# Side-chain replacements in a minibinder for an FtsQ/DivIB domain

A protein surface that mixes nonpolar and charged side chains poses a chemical problem: a binder must bury the first kind without leaving the second short of water or a partner. The largely helical site examined here had that character. It belonged to an FtsQ/DivIB C-terminal domain-containing cell division protein from the bacterial candidate phyla. All structures and binding outcomes below were computed, and none was measured.

Target sequence: MDEEGRVLSEERRAVVPGVPVISGLTEEELVSMRTSPGPKARAAVALIRALLRSGNALAAEISEIDMSRPEGPVLYTVDGVEVRLGAEDWDERLARLEGVLAQVATQDVSGVDLRFKDQVVLRRGPVR

Starting binder sequence: MSKKEREELMELAKEMMDKQIKILKKIRKLADSDDKEEKEELKKLIREFNFISRNLNFIMMFLN

The two are predicted to dock like this:
């Protein structure tokens, strides 16, 4: 199930232009971005900046950024791993994520939680 | 949105486009490769390019 969807998604999603990687803003939040950007829109820009500073490894692996979560942004990797980033300290938290990318890729990890000081909490199991 | 905020977003968009130019040059060098490791690198470069493109679309929503 996930393998079939993952294979199709990887090849076909690469050809779907214009689909935003950032989700979780309402239509009104999107419409107001030009004139009066709200806090989610501003946070998304700050997160894009942080991701660009973190280097190429993360950019190649992140497929979605969900801004709708009350605890802060959640990222998804191309393999379906859920990454709970939280609302603050993004440069430091993304550095910790980059440090474990190899472990996540070679183990049966379905989730990563970066919200706790100086640690990376891994959830094991099949990805979606 | 203030004039300063707009200028900062324009500079971000330009930075993102500059990164895409560098990525395209790498893609061009690997486009005809038969090497399995270079083919995997090509896939990662394409994903990185698309990631930047999709986020650039988001940034452009602020700029019209």
């Amino acid at each position: 199930m996930d393998e079939e969807g993952r294979v199709l998604s990887e090849e076909r999603r690469a050809v779907v232009p214009g689909v935003p990687v950032i989700s979780g803003l309402t239509e009104e939040e999107l419409v107001s971005m030009r004139t009066s950007p709200g806090p989610k829109a501003r946070a998304a820009v700050a997160l894009i900046r942080a991701l660009l500073r973190s280097g190429n490894a993360l950019a190649a692996e992140i497929s979605e950024i969900d801004m709708s979560r009350p605890e802060g942004p959640v990222l998804y990797t191309v393999d379906g791993v859920e990454v709970r980033l939280g609302a603050e300290d993004w440069d430091e938290r993304l550095a910790r994520l980059e440090g474990v990318l190899a472990q996540v890729a070679t183990q049966d990890v379905s989730g990563v939680d970066l919200r706790f000081k100086d640690q990376v909490v891994l959830r094991r199991g099949p990805v979606r | 949105m203030s004039k300063k905020e707009r200028e900062e977003l324009m500079e971000l968009a330009k930075e993102m486009m500059d990164k895409q130019i560098k990525i395209l040059k790498k893609i061009r060098k690997l486009a005809d490769s038969d090497d399995k490791e270079e083919k995997e690198e090509l896939k990662k470069l394409i994903r990185e390019f698309n990631f930047i493109s999709r986020n650039l679309n988001f940034i452009m929503m602020f700029l019209n």

The 64-residue binder met the target with two helices. Each design introduced replacements into the baseline, the best binder up to that point, and was compared with it.

## 1. Lys44Arg + Arg47Asn + Phe62Met

This variant's predicted engagement with the target faded. In the binder's second helix, Arg47 had formed a salt bridge with target Glu61 and a hydrogen bond to the backbone of target Ala60. The shorter, neutral asparagine made neither. Met62 kept the phenylalanine's contacts with target Met33, Pro37 and Val45 but lost Ala41, while position 44 still only grazed target Ala60. The lost polar bonds were a plausible cause, and the baseline stood.

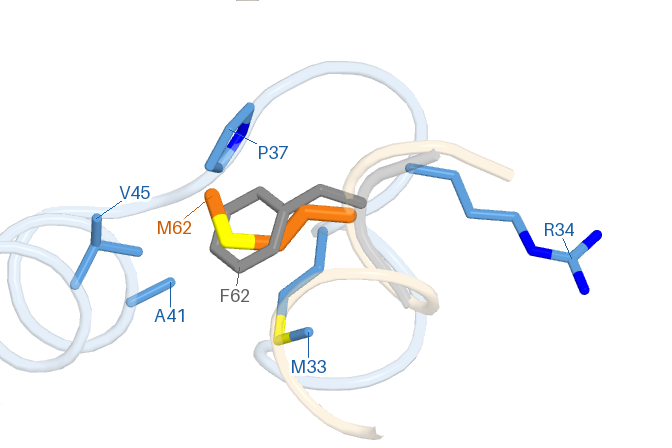
Phe62Met near target Met33, Pro37, Ala41 and Val45, with the old side chain in gray, the new one in orange and target residues in blue. Dashes in these pictures mark polar contacts in a single prediction; some don't hold up in repeat predictions, and the text doesn't count them.

## 2. Lys44Arg + Arg47Asn + Ile59Leu

The modelled grip on the target loosened. Asn47 again gave up both polar bonds, and Leu59, branched differently from isoleucine, retained target Val45 but lost Ile48. The recurring decline cast suspicion on the two replacements shared with design 1, without separating them. Nothing was retained.

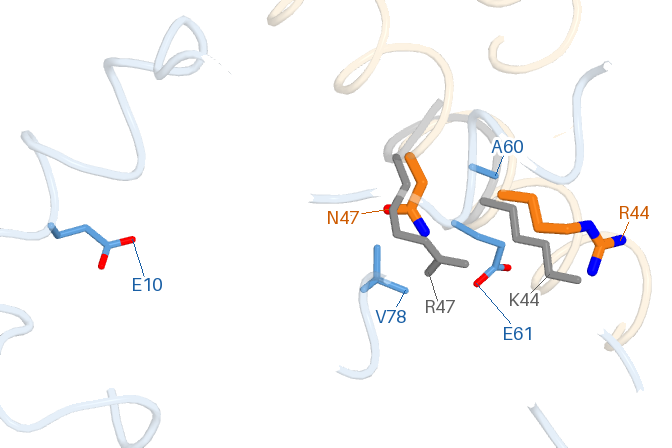
Arg47Asn and Lys44Arg near target Glu10, Ala60, Glu61 and Val78.

## 3. Ile21Pro + Lys44Arg

Predicted binding strength was lower than for the baseline, which was kept. Position 21 made no lasting target contact with either side chain, and Arg44 remained marginal. Proline lacks a backbone amide hydrogen and may have distorted the first helix. Consistent with this, binder Met16 lost target Ile48 and binder Lys19 lost target Leu52.

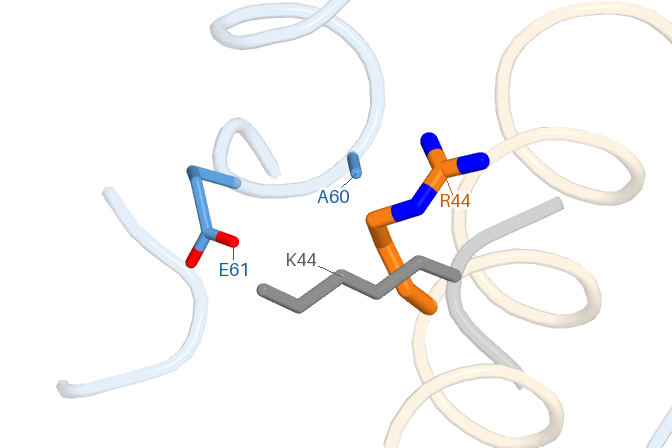
Lys44Arg beside target Ala60 and Glu61.

## 4. Lys19Met + Gln20Ile + Phe62Met

Computed binding was roughly preserved in this mutant, and the baseline did not change. Met19 lay against target Leu52 as lysine had, suggesting that a hydrocarbon stem sufficed there. Position 20 stayed off the interface. Met62 again lost target Ala41, which binder Phe58 picked up, so a flexible nonpolar residue seemed tolerable at 62, at least in this combination.

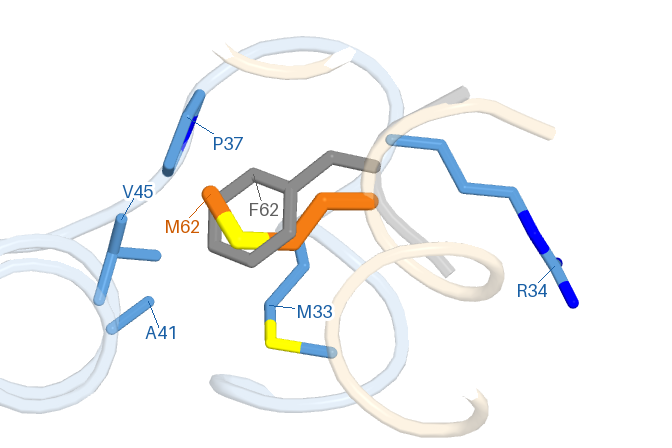
Phe62Met with target Met33, Arg34, Pro37, Ala41 and Val45.

## 5. Asn57Gln + Phe58Gly

Predicted engagement fell sharply, and the design was discarded. No reliable bound arrangement emerged. Asn57 had merely brushed target Gly18, whereas Phe58 had occupied a nonpolar pocket formed by target Ile22, Leu25, Met33, Ala44 and Ile48. Glycine would empty that pocket and destabilize the helix, making it the likelier cause.

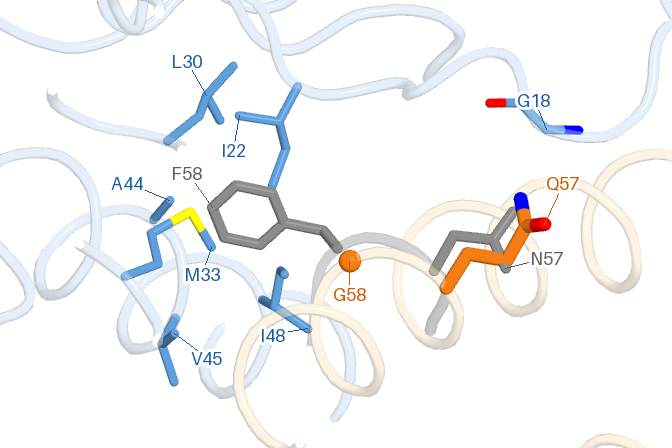
Phe58Gly and Asn57Gln overlaid on the earlier design's pose, near target Gly18, Ile22, Met33, Ala44 and Ile48.

## 6. Phe51Thr + Arg54Asn + Met61Tyr

The computed grip loosened greatly, leaving the binder's position uncertain and the baseline in place. Phe51 had covered target Leu51, Ala59 and Ile62, Arg54 had rested on target Val21, and Met61 had touched target Leu30 and Met33. Smaller polar residues at 51 and 54 probably covered less nonpolar surface, and a rigid tyrosine may have fitted poorly at 61. Their shares of the loss were unresolved.

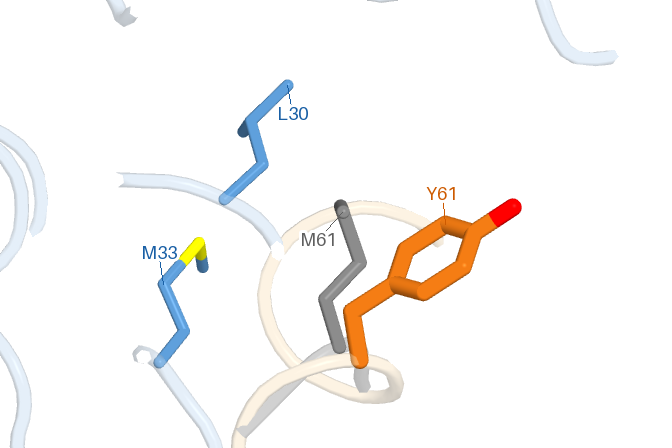
Met61Tyr overlaid on the earlier design's pose, beside target Leu30 and Met33.

## 7. Glu48Phe + Arg54Ala

Modelled binding strength rose above that of the baseline. Glu48 had touched target Asn56, and the phenylalanine ring extended this contact to Ala59 and Ala60. Ala54 still met target Val21 without a long, charged side chain, and binder Asn50 gained target Val15, although Arg47 lost its backbone hydrogen bond. Either added nonpolar coverage or a simpler fit at 54 could have helped. This design became the baseline.

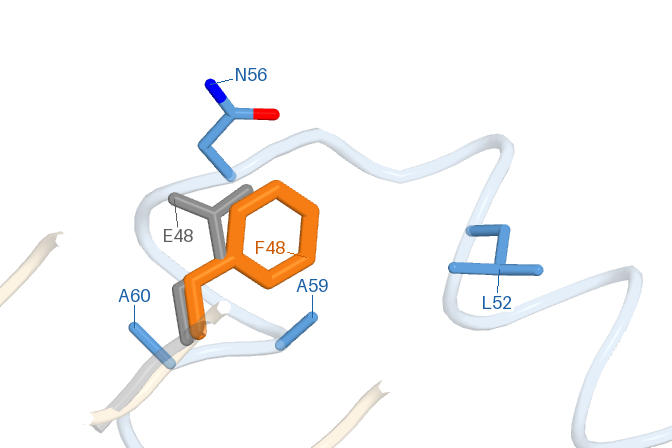
Glu48Phe near target Leu52, Asn56, Ala59 and Ala60.

## 8. Glu5Asp + Ala54Val + Asn64Gly

Predicted binding was greatly diminished, and the mutant was dropped. Asp5 maintained the first helix's salt bridge to target Arg42, and Val54 touched target Pro20 as well as Val21. Terminal Gly64 lost the backbone hydrogen bond that asparagine had made to target Arg34. These modest changes did not explain so large a decline, though valine and aspartate both favor helices less than the residues they replaced.

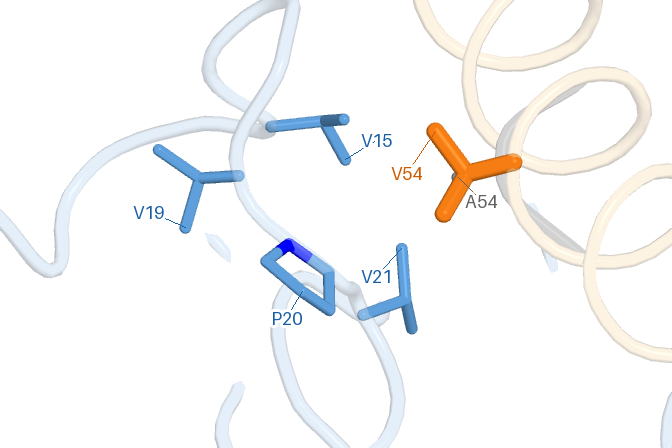
Ala54Val beside target Val15, Val19, Pro20 and Val21.

## 9. Arg47Asn + Phe48Glu + Asn55Ala

Predicted engagement remained about steady, so the baseline was kept. Asn47 lost the salt bridge to target Glu61, Glu48 touched target Ala59 and Ala60 but not Asn56, and Ala55 preserved the contact with target Ile48. Binder Phe51 traded target Leu51 for Val21 and Ile65. Neither Arg47 nor Phe48 therefore appeared indispensable, although gains and losses may have cancelled.

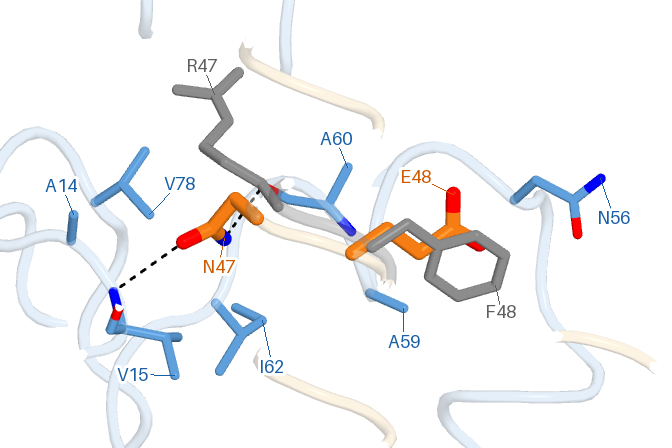
Phe48Glu and Arg47Asn near target Ala14, Asn56, Ala59, Ala60 and Val78.

## 10. Leu9His + Phe51Arg + Ile52Arg

The modelled grip became far looser, and the design was set aside. The binder could not be placed with confidence. Leu9 had packed against target Val45, Phe51 had covered the patch around target Ala59 and Ile62, and Ile52 had grazed target Leu52. All became polar or charged, and burying arginine at 51 would be expected to be particularly costly.

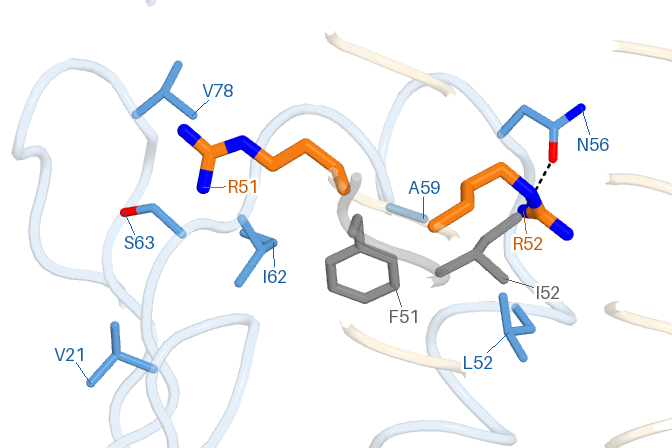
Phe51Arg and Ile52Arg with target Val21, Leu52, Asn56, Ala59 and Ile62.

## 11. Asn50Gln + Phe58Ile + Phe62Tyr

Computed binding strength was far below that of the baseline, which stood. No dependable complex was obtained. Ile58 may have underfilled the phenylalanine's pocket, while Tyr62 would bring a hydroxyl toward nonpolar target Met33, Pro37, Ala41 and Val45. Lengthening Asn50, which had touched target Val15, could also have contributed.

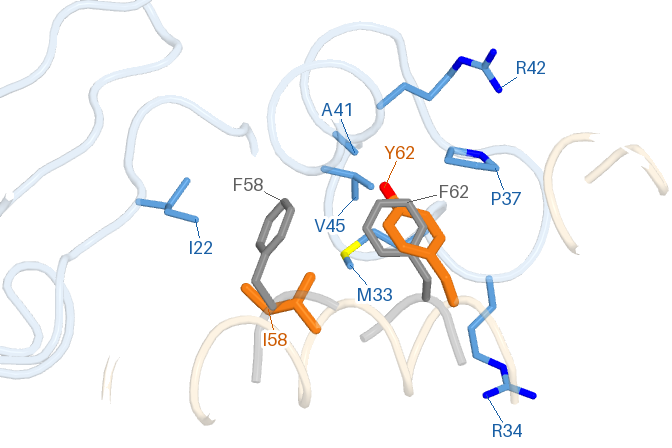
Phe62Tyr and Phe58Ile near target Ile22, Met33, Pro37, Ala41 and Val45.

## 12. Arg47Lys + Ala54Pro + Phe58Leu

Predicted binding was severely diminished, and none of the replacements was kept. The binding mode was again unresolved. Lysine conserved the charge that had paired with target Glu61, but proline opposite target Val21 probably disrupted the second helix, and leucine offered the pocket less surface than phenylalanine. Every design lacking Phe58 had fared very poorly, though always with other changes present.

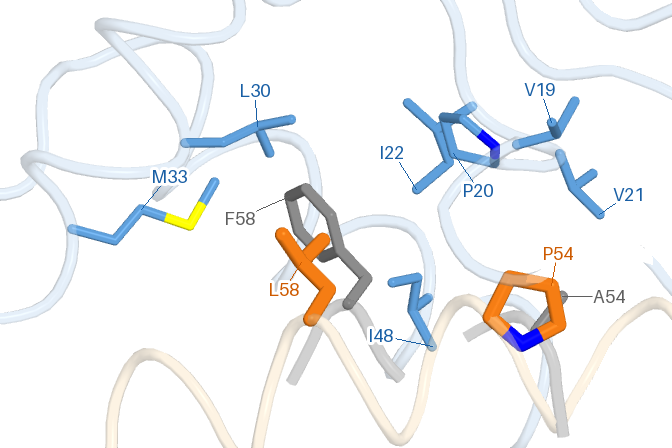
Phe58Leu and Ala54Pro near target Pro20, Val21, Ile22, Met33 and Ile48.

## 13. Lys44Arg + Ala54Arg

Modelled engagement weakened, and the baseline was retained. Arg44 still only skimmed target Ala60. The restored Arg54 reached beyond target Val21 to Gly18 and Val19 and hydrogen-bonded to the backbones of target Val19 and Ser63. Meanwhile, binder Asn50 lost target Val15 and binder Lys19 lost target Leu52. The new bonds may not have repaid the cost of immobilizing and dehydrating arginine.

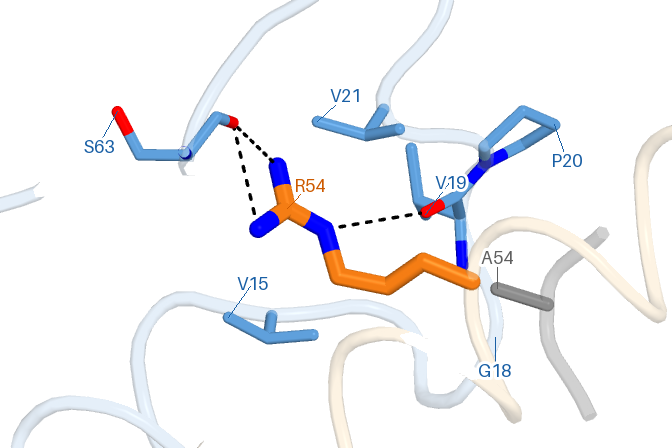
Ala54Arg with target Val15, Gly18, Val19, Val21 and Ser63.

## 14. Gln20Ile + Lys44Arg + Phe48Glu

The predicted grip tightened, and this design became the baseline. Arg44 now packed against target Ala60, Glu48 touched target Asn56 and Ala60, and Ile20 stayed off the interface. Binder Arg47 regained its hydrogen bond to the target Ala60 backbone, Met16 recovered target Ile48, and Phe51 gained target Val21.

No single replacement could be credited. Arg44 had also appeared in designs that declined, so any benefit probably depended on context, perhaps on Glu48 one helical turn away. The dispensability of Phe48 also pointed toward Ala54 as the useful change in design 7.

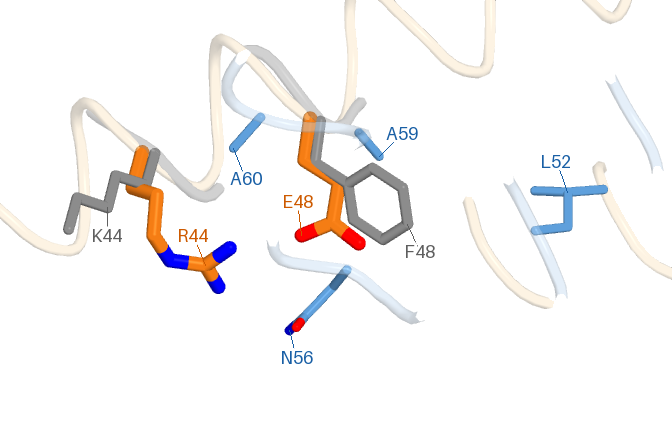
Phe48Glu and Lys44Arg near target Leu52, Asn56, Ala59 and Ala60.

## 15. Arg44His + Asn55Tyr

Computed binding strength dropped far below that of the baseline, and the design was rejected. His44 lost target Ala60. Asn55 had touched target Ile48, and tyrosine added Pro20, Ala59 and Ile65, with a hydrogen bond to the Ala59 backbone. However, binder Met16 lost target Ile48, Lys19 lost target Leu52, and Arg47 lost a salt bridge with target Glu11. The bulky ring may have wedged the partners apart.

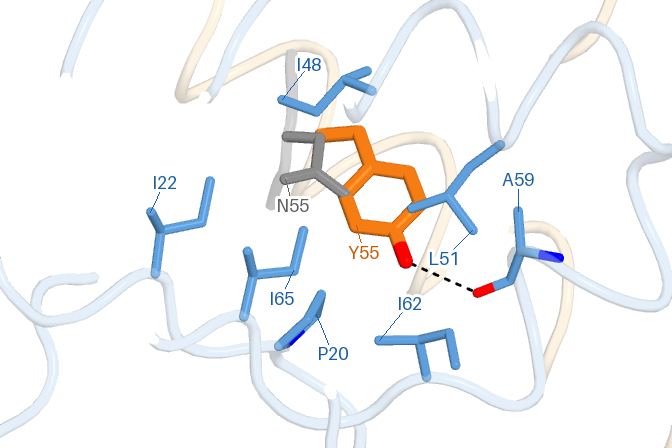
Asn55Tyr among target Pro20, Ile48, Leu51, Ala59 and Ile65.

## 16. Glu5Asp + Phe51Ile

Predicted binding was diminished in this mutant, so the baseline stood. Asp5 again kept the salt bridge to target Arg42. Phe51 had spanned target Val21, Ala59, Ile62 and Ile65, whereas isoleucine touched Val15 and Ala60 instead, and binder Arg44 lost target Ala60. Nonpolar character without the ring's reach seemed insufficient, though a cost from Asp5 could not be excluded.

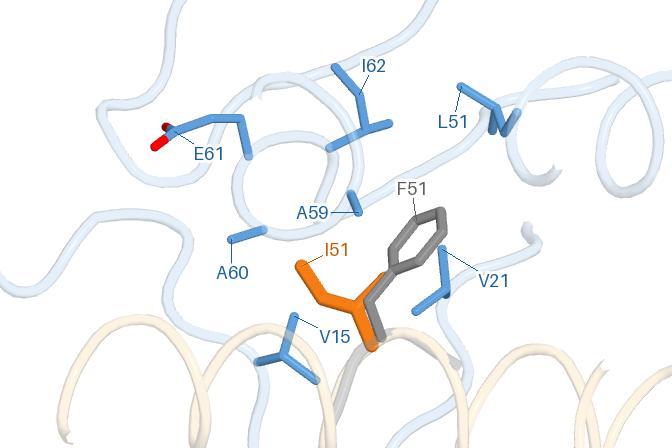
Phe51Ile near target Val15, Val21, Ala59, Ala60 and Ile62.

## The resulting binder

Design 14 was the best overall, with a confidently modelled interface and predicted binding far better than at the start. Because position 48 had returned to glutamate, its net replacements were Gln20Ile + Lys44Arg + Arg54Ala.

Final binder sequence: MSKKEREELMELAKEMMDKIIKILKKIRKLADSDDKEEKEELKRLIREFNFISANLNFIMMFLN

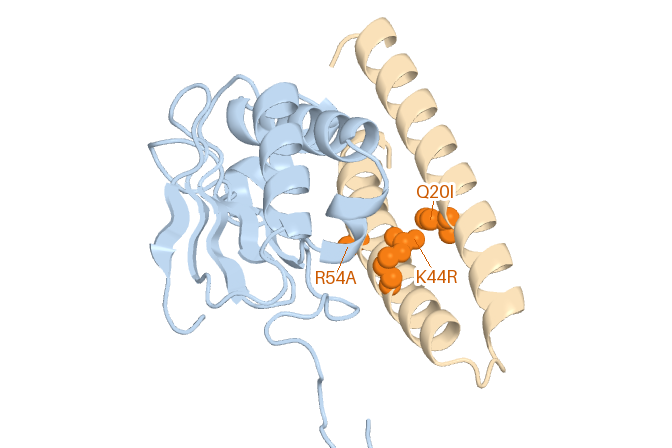
The final complex, with the target in pale blue, the binder in pale orange and the side chains that differ from the start as orange spheres.

## What the predictions favor

The predictions favored a nonpolar core on the binder's second helix, with Phe58 in the pocket around target Ile22, Met33 and Ile48, and Phe51 over target Val21, Ala59, Ile62 and Ile65. Binder Ile59, Met61 and Phe62 extended this surface, with methionine a possible alternative at 62. From the first helix, Leu9 and Met16 covered target Val45, Ile48 and Leu52.

Small residues were preferred between the two main rings: alanine at 54, and asparagine or possibly alanine at 55. Charges suited the rim, where binder Glu5 paired with target Arg42, binder Arg47 paired with target Glu11 and Glu61, and binder Arg44 and Glu48 lay against target Ala60.

With the caveat that every replacement was tested in combination, the predictions argued against shrinking the rings at 51 and 58, adding polar groups to the core, placing proline within either helix, or adding bulk at 54 and 55, even where that bulk made new contacts.